The target was an Arm DNA-binding domain-containing protein from Bacteroidales.

Target sequence: MKSTFRILFYVKRDKQKSDGTLPIMCRITIDGQPSRFNTKMSINPKIWDAKTAVAIGKSNEAIEVNALLNEIKTSIHNVYHDLQTKENNVNAERVKNIFLGIDGKNGKIDPLKTEESAPLKLCVQNSQKLSSVSGS

Starting minibinder sequence: ESIRITKDGVYYHMYDENGKAILIFEFEKDEGVIDIQMTLKDGEIRDYKEEIDNPSMEEVLRILRKAKREIRRLLQ

Backbone model:
Amino acid sequence: MKSTFRILFYVKRDKQKSDGTLPIMCRITIDGQPSRFNTKMSINPKIWDAKTAVAIGKSNEAIEVNALLNEIKTSIHNVYHDLQTKENNVNAERVKNIFLGIDGKNGKIDPLKTEESAPLKLCVQNSQKLSSVSGS
Amino acid sequence: ESIRITKDGVYYHMYDENGKAILIFEFEKDEGVIDIQMTLKDGEIRDYKEEIDNPSMEEVLRILRKAKREIRRLLQ
């Protein structure tokens, strides 16, 4: 069976924000077909380690970002696994759309759960307990 | 094996006789890394990323050829 599934977190170095941080992006690749989305997070470039795709250090910024990235990865993995049990041809765009809470081709099976608490919004909510907006 | 080359990326997969991927090599322009996974005979997975700054397609393909040689050597 030829099936591959990868999740990559990376930063957009050409999109540095006015506060000096870089937006964090996610690429989902299934069977060589990518789909990308903006996690709506940003990170200080001094603490981002591209080789491991995590924030380094013990700062609140690093801890919060790493926790959220891990929750996103887990949630995307769960969406992928669930779709594999239901469908023969899972693609990255579909996994992305379900994770983001966007109605897709077969989204009617999951609309209530996906729309009410889109996985990305839920991940952000869970991670924001410790680092309010005042943590800038 | 399969390969997809676009103006912006290279997506390469090498498979064993059972159809399981043994090399995953994925690059997209603007990401700053090449995402590489090798799966060895015993199922051990080696993940790593090559940090790379604005590479030419020739550079990316050279790194791919090196990765292909390495996985073949590790599987001997």
């Amino acid at each position: 069976m030829k099936s591959t599934f990868r999740i990559l977190f990376y930063v957009k170095r050409d999109k540095q924000k006015s506060d000096g941080t870089l937006p964090i992006m996610c690429r989902i690749t299934i069977d060589g077909q990518p789909s990308r989305f903006n996690t709506k997070m940003s990170i200080n470039p001094k603490i981002w380690d591209a080789k491991t795709a995590v924030a380094i250090g013990k700062s609140n910024e690093a801890i919060e970002v790493n926790a959220l990235l891990n929750e996103i990865k887990t949630s995307i993995h769960n969406v992928y696994h669930d779709l594999q049990t239901k469908e023969n041809n899972v693609n990255a765009e579909r996994v992305k759309n379900i994770f983001l809470g966007i109605d897709g081709k077969n989204g009617k099976i999951d609309p209530l759960k996906t729309e009410e608490s889109a996985p990305l919004k839920l991940c952000v909510q869970n991670s924001q307990k410790l680092s309010s907006v005042s943590g800038s | 094996e399969s390969i997809r080359i676009t103006k912006d990326g290279v997506y390469y997969h090498m498979y064993d006789e059972n159809g399981k991927a043994i090399l995953i090599f994925e690059f997209e322009k603007d990401e700053g890394v090449i995402d590489i996974q090798m799966t060895l005979k015993d199922g051990e997975i080696r993940d790593y990323k090559e940090e790379i700054d604005n590479p030419s397609m020739e550079e990316v393909l050279r790194i791919l050829r090196k990765a292909k040689r390495e996985i073949r050597r590790l599987l001997q």

All structures and all gains, losses and ties in binding described here were computed, not measured.

## Candidate 1: E31S

With E31S, the binder was predicted to bind better than the starting design. The loop glutamate had lain against target Y10 and formed a salt bridge with target R27. Serine kept only the Y10 contact, while binder E28 came to rest against R27 and binder E26 gained a hydrogen bond to target T29. The smaller residue may have let its neighbors settle closer. This candidate became the baseline.

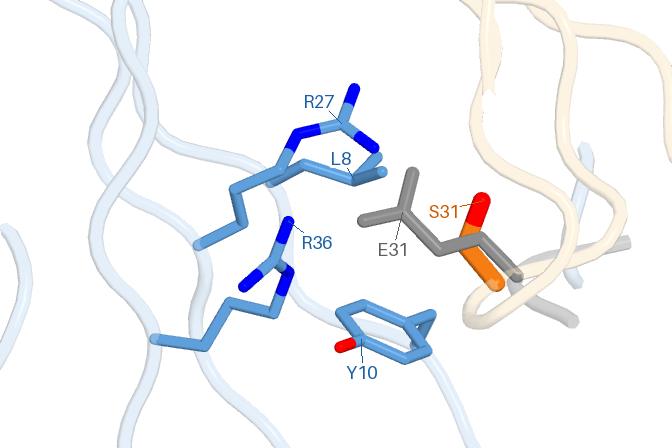
E31S near target Y10 and R27, with the old side chain in gray, the new one in orange and target residues in blue. Only one of the repeated predictions is pictured each time, with dashes for its possible hydrogen bonds; some don't hold up in repeat predictions, and the text doesn't count them.

## Candidate 2: D30R

D30R left computed binding about the same and was not kept. The loop aspartate had hydrogen-bonded to target Y10 and paired with target K12. Arginine instead lay against the like-charged target R36. The contacts did not explain why this apparently poor exchange was tolerated.

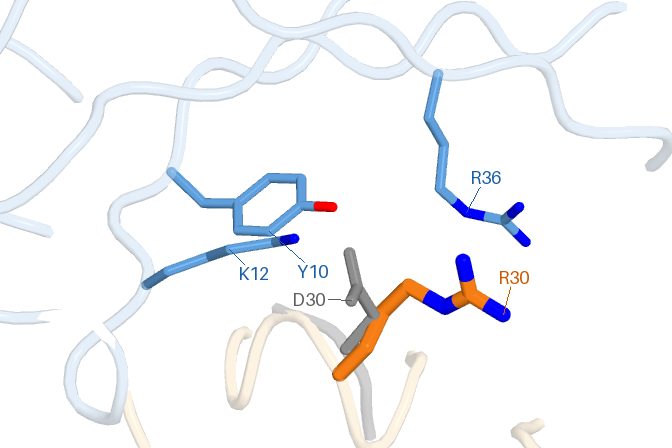
D30R with target Y10, K12 and R36.

## Candidate 3: R4T+S31Y

R4T+S31Y was strongly disfavored by the calculation. Binder R4 had hydrogen-bonded to the backbone of target G32, and binder S31 had touched target Y10, but the candidate had no reliable placement on the target. Threonine's short reach or tyrosine's bulk could have been responsible.

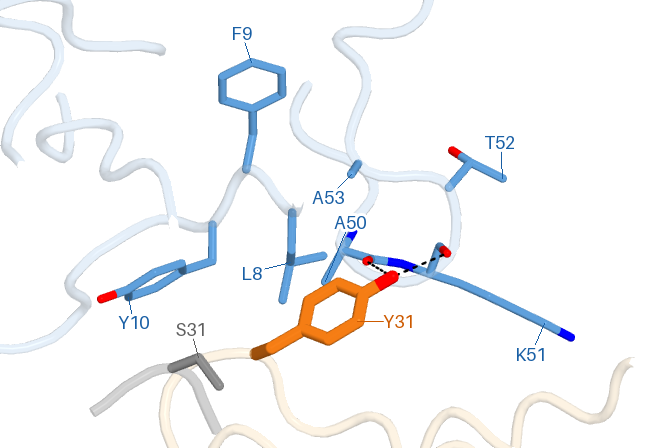
S31Y with target L8, Y10 and A50.

## Candidate 4: S31H

Predicted binding was much weaker with S31H. Where serine had fitted against target Y10, histidine gave no dependable bound arrangement. Since the flexible glutamate had been accommodated here, a rigid ring was plausibly the difficulty.

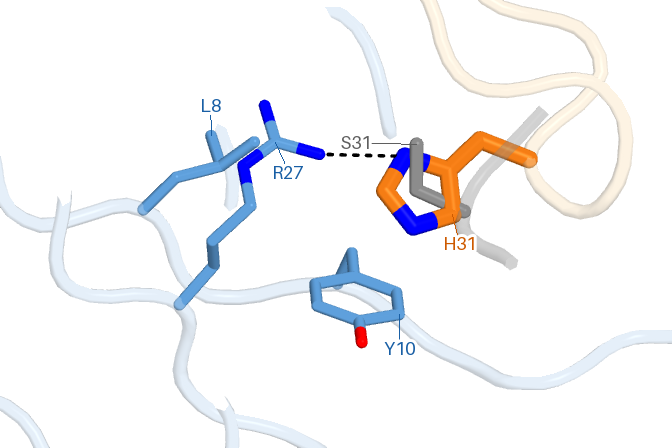
S31H with target L8, Y10 and R27.

## Candidate 5: R4Q

The R4Q candidate was expected to be a far weaker binder. Glutamine contacted and hydrogen-bonded to target Q33 in place of the G32 backbone, and the binder shifted. Binder Y11 gained contacts, but binder E28 no longer lay against target R27 and P34, and binder D30 lost its hydrogen bond to target Y10. Arginine's reach or charge therefore seemed to help position the whole binder.

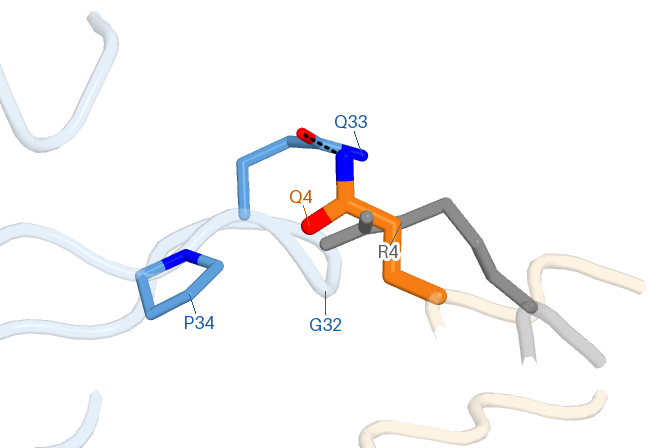
R4Q with target G32, Q33 and P34.

## Candidate 6: R4K

The calculation was essentially indifferent to R4K. Lysine preserved the hydrogen bond to the target's G32 backbone, and binder Y15 picked up a contact with target K2. A long, positive hydrogen-bond donor apparently sufficed, although the baseline retained arginine.

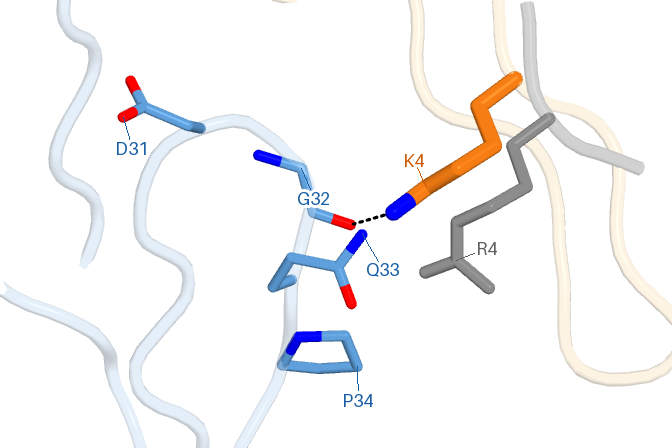
R4K with target D31, G32 and Q33.

## Candidate 7: E26W+E28I

Computed binding went down sharply with E26W+E28I, and no convincing complex emerged. Both glutamates, on the binder's third strand, had formed salt bridges with target R27. E26 had also hydrogen-bonded to target T29, and E28 had paired with target R36. Hydrophobic side chains could not supply this charge pairing, a likely cause, though neither replacement was tested alone.

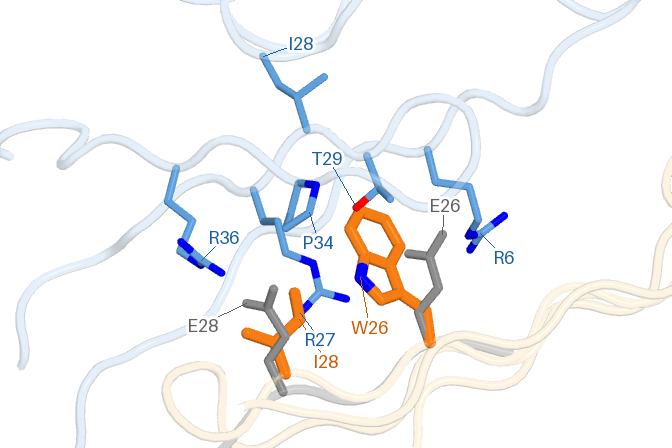
E26W+E28I laid onto the baseline pose, with target R27, T29 and R36.

## Candidate 8: R4K+D35E

R4K+D35E was predicted to bind far worse, with no trustworthy bound position. In the baseline, binder R4 had bonded to the target's G32 backbone and binder D35, on the fourth strand, had paired with target R6. Because R4K alone had been neutral, suspicion fell on D35E. Glutamate kept the charge, so its extra methylene may have spoiled the salt bridge geometry.

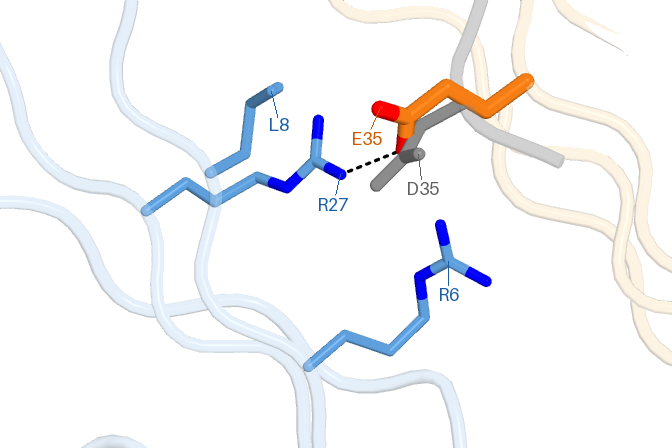
D35E with target R6, L8 and R27.

## Candidate 9: R4E

The calculation heavily disfavored R4E and could not place the binder with confidence. Unlike arginine or lysine, glutamate cannot donate a side-chain hydrogen bond to a backbone carbonyl, the likely partner at target G32. Its negative charge may also have been unwelcome near target D31.

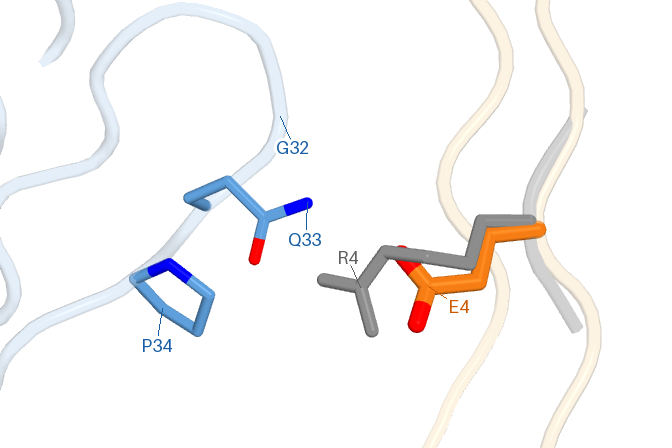
R4E laid onto the baseline pose, with target G32, Q33 and P34.

## Candidate 10: S31W

S31W made predicted binding much weaker. Serine's modest contact with target Y10 gave way to an uncertain binding mode. As with histidine, the result suggested that this loop position had little room for a ring, however attractive aromatic stacking on Y10 might seem.

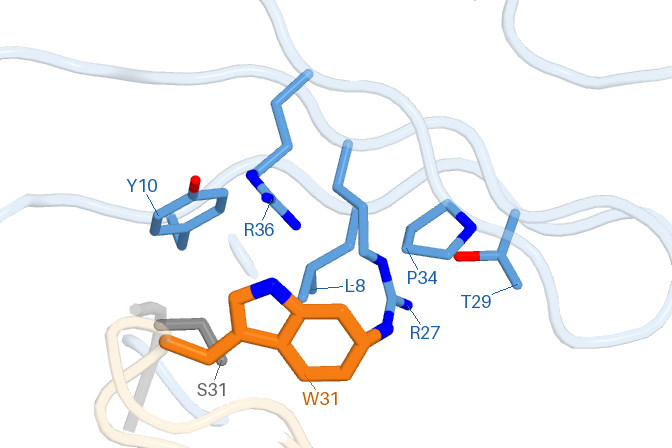
S31W with target L8, Y10 and R27.

## Candidate 11: E51M

With E51M, the design was expected to be a much weaker binder. The glutamate, on the fifth strand, had touched target A50 and formed a salt bridge with target R13. Methionine offered similar length without the charge, and no reliable complex was found, suggesting that the ion pair mattered.

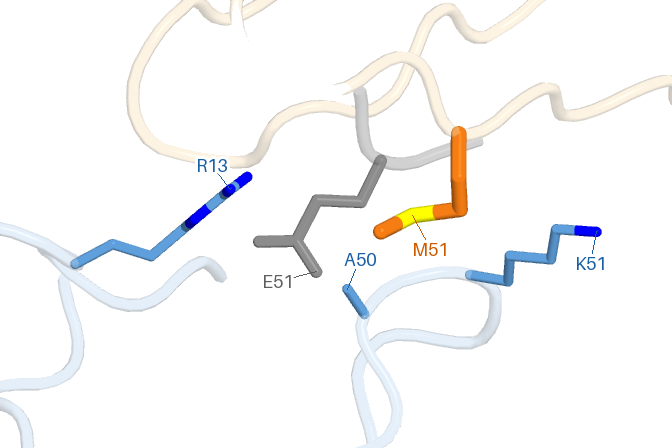
E51M with target R13, A50 and K51.

## Candidate 12: K49D

Computed binding fell steeply with K49D, leaving the binder's placement unresolved. The lysine, also on the fifth strand, had sat close to the like-charged target R6, so an acid might have seemed preferable. However, it had also lain against target L8, K51 and A53, contacts that the short aspartate probably could not maintain.

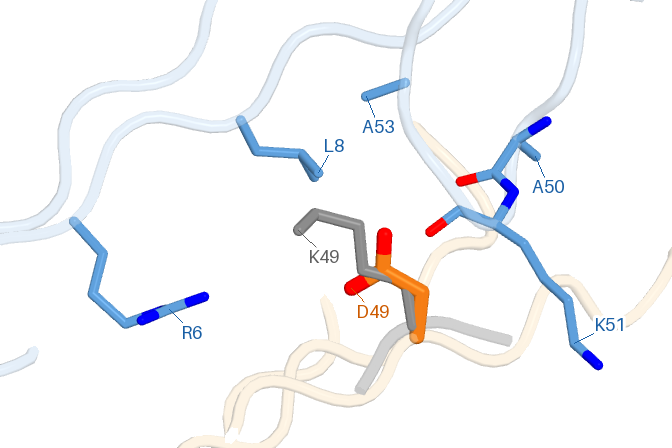
K49D laid onto the baseline pose, with target R6, L8, K51 and A53.

## Candidate 13: I24E

I24E was favored by the calculation and became the baseline. Like isoleucine, glutamate on this third strand lay against target T4 and R6. It formed no salt bridge, but its charge may have suited the basic surroundings. Elsewhere, binder Y15 met target M1, binder G19 made a backbone hydrogen bond with target K2, and binder S31 hydrogen-bonded to target R27, while binder H13 lost touch with target D31.

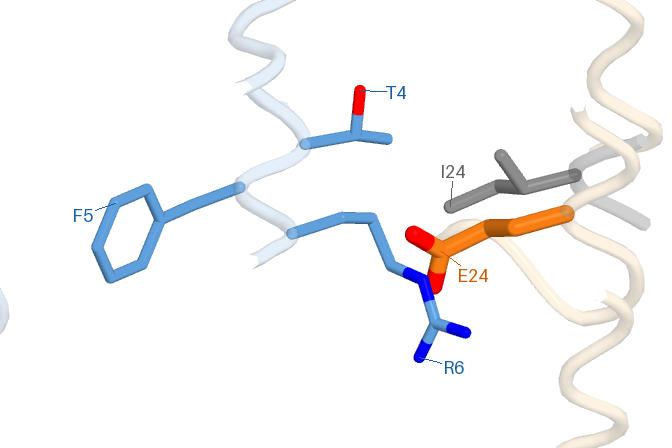
I24E with target T4, F5 and R6.

## Candidate 14: E24L+D47N

The E24L+D47N candidate was predicted to bind much worse. Leucine kept the contact with target T4 but not target R6, and asparagine, on the fifth strand, only grazed R6 where aspartate had formed a salt bridge. Binder E26 paired with R6 instead, but hydrogen bonds to target T4 and K2 disappeared. Removing negative charge around R6 was a plausible cause, though the two replacements could not be separated.

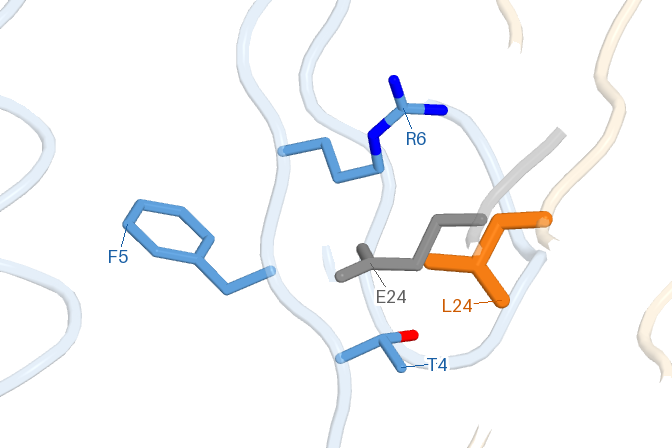
E24L with target T4, F5 and R6.

## Candidate 15: H13Q+E28D

Predicted binding was stronger with H13Q+E28D, which became the baseline. Glutamine, on the second strand, gave up histidine's hydrogen bond to target T4 and made only marginal contact. Aspartate kept the salt bridges to target R27 and R36 but no longer touched target P34. Binder Y11 gained a contact with target T29 and a hydrogen bond to R36, and binder E26 paired with target R6 as binder D47 released it. The binder's S31 hydrogen bond to R27 was also lost. The benefit may have come from this overall readjustment and could not be assigned to either replacement.

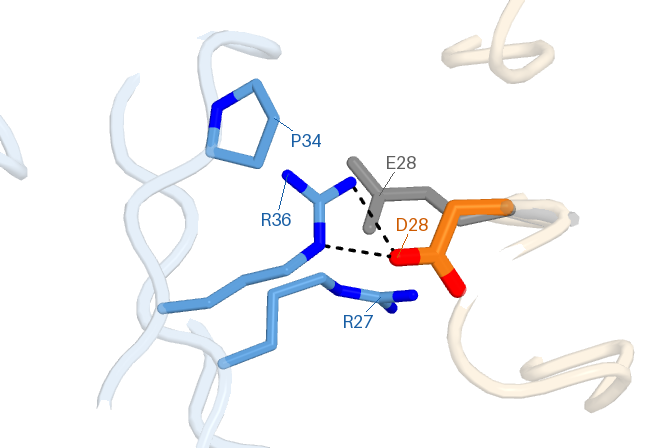
E28D with target R27, P34 and R36.

## Candidate 16: K49R

K49R made no clear difference to computed binding and was not adopted. Arginine remained near target R6 and added a hydrogen bond to the backbone of target K51, but lost the contacts with target L8 and A53. The binder's contacts with target M1 and K2 also lapsed. Gains and losses may have balanced, with either long, basic residue acceptable here.

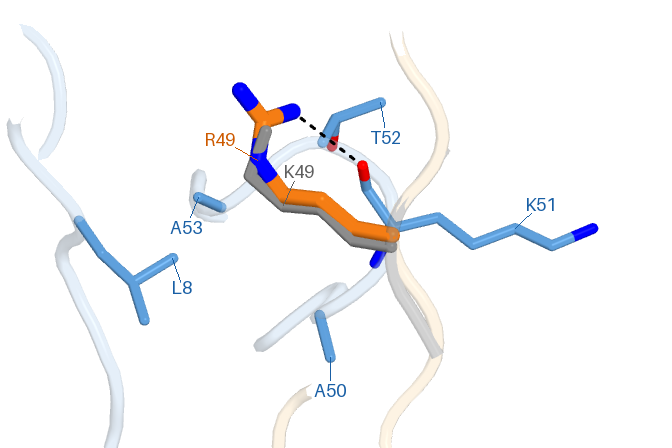
K49R with target L8, K51 and A53.

## Candidate 17: N18Y+D30T

N18Y+D30T was expected to be a weaker binder. The loop asparagine had only brushed target K2, and tyrosine found no lasting contact. Threonine touched target R36 but lacked aspartate's interactions with target Y10 and K12, and binder E26 lost its salt bridge to target R6. Since D30R had shed the Y10 and K12 contacts without penalty in an earlier baseline, their loss was not a sufficient explanation, and neither replacement could be singled out.

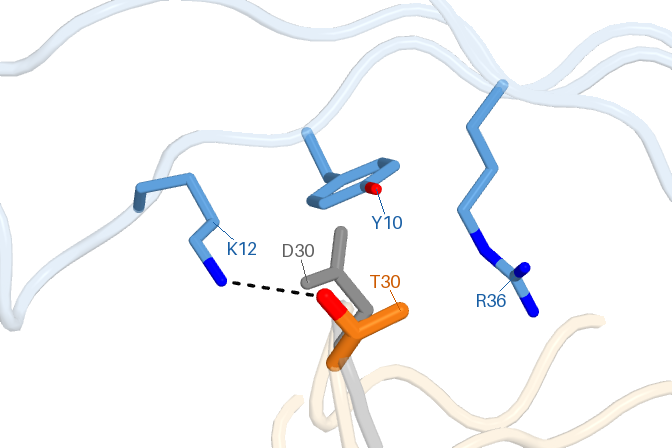
D30T with target Y10, K12 and R36.

## The resulting design and the target's preferences

The best design was candidate 15, carrying H13Q+I24E+E28D+E31S. It was predicted to bind far better than the starting design, with a confidently modelled interface.

Final sequence: ESIRITKDGVYYQMYDENGKAILEFEFDKDSGVIDIQMTLKDGEIRDYKEEIDNPSMEEVLRILRKAKREIRRLLQ

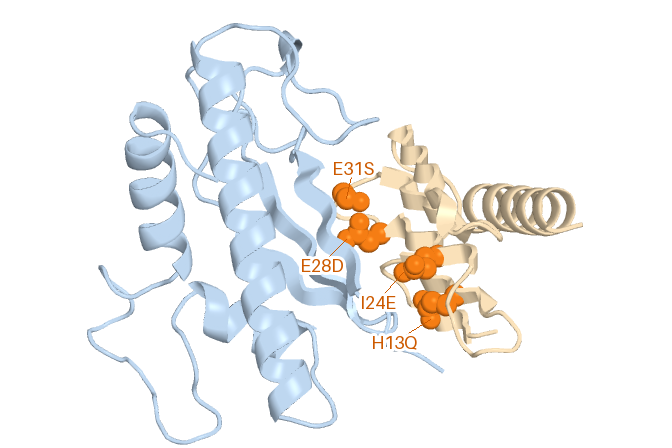
The final complex, with the target in pale blue, the binder in pale orange and side chains that differ from the start as orange spheres.

Overall, the predictions favored acidic binder side chains facing the target's arginines: E24, E26 and D35 around R6, E26 and D28 at R27, D28 at R36, and E51 at R13. Length appeared to matter too, with aspartate preferred at binder position 35. Binder Y11 covered target T29, G32 and P34, and binder V33 touched target L8, although neither was varied.

The predictions also favored long, basic residues at two binder positions: 4, to reach the target's G32 backbone, and 49, to lie along the target surface at K51. Binder position 31 did best with a small serine beside target Y10, whereas position 30 tolerated charge reversal. The changes to avoid, by these calculations, were rings at binder position 31, glutamine or glutamate at 4, aspartate at 49, and uncharged substitutes for the acids facing the target's arginines.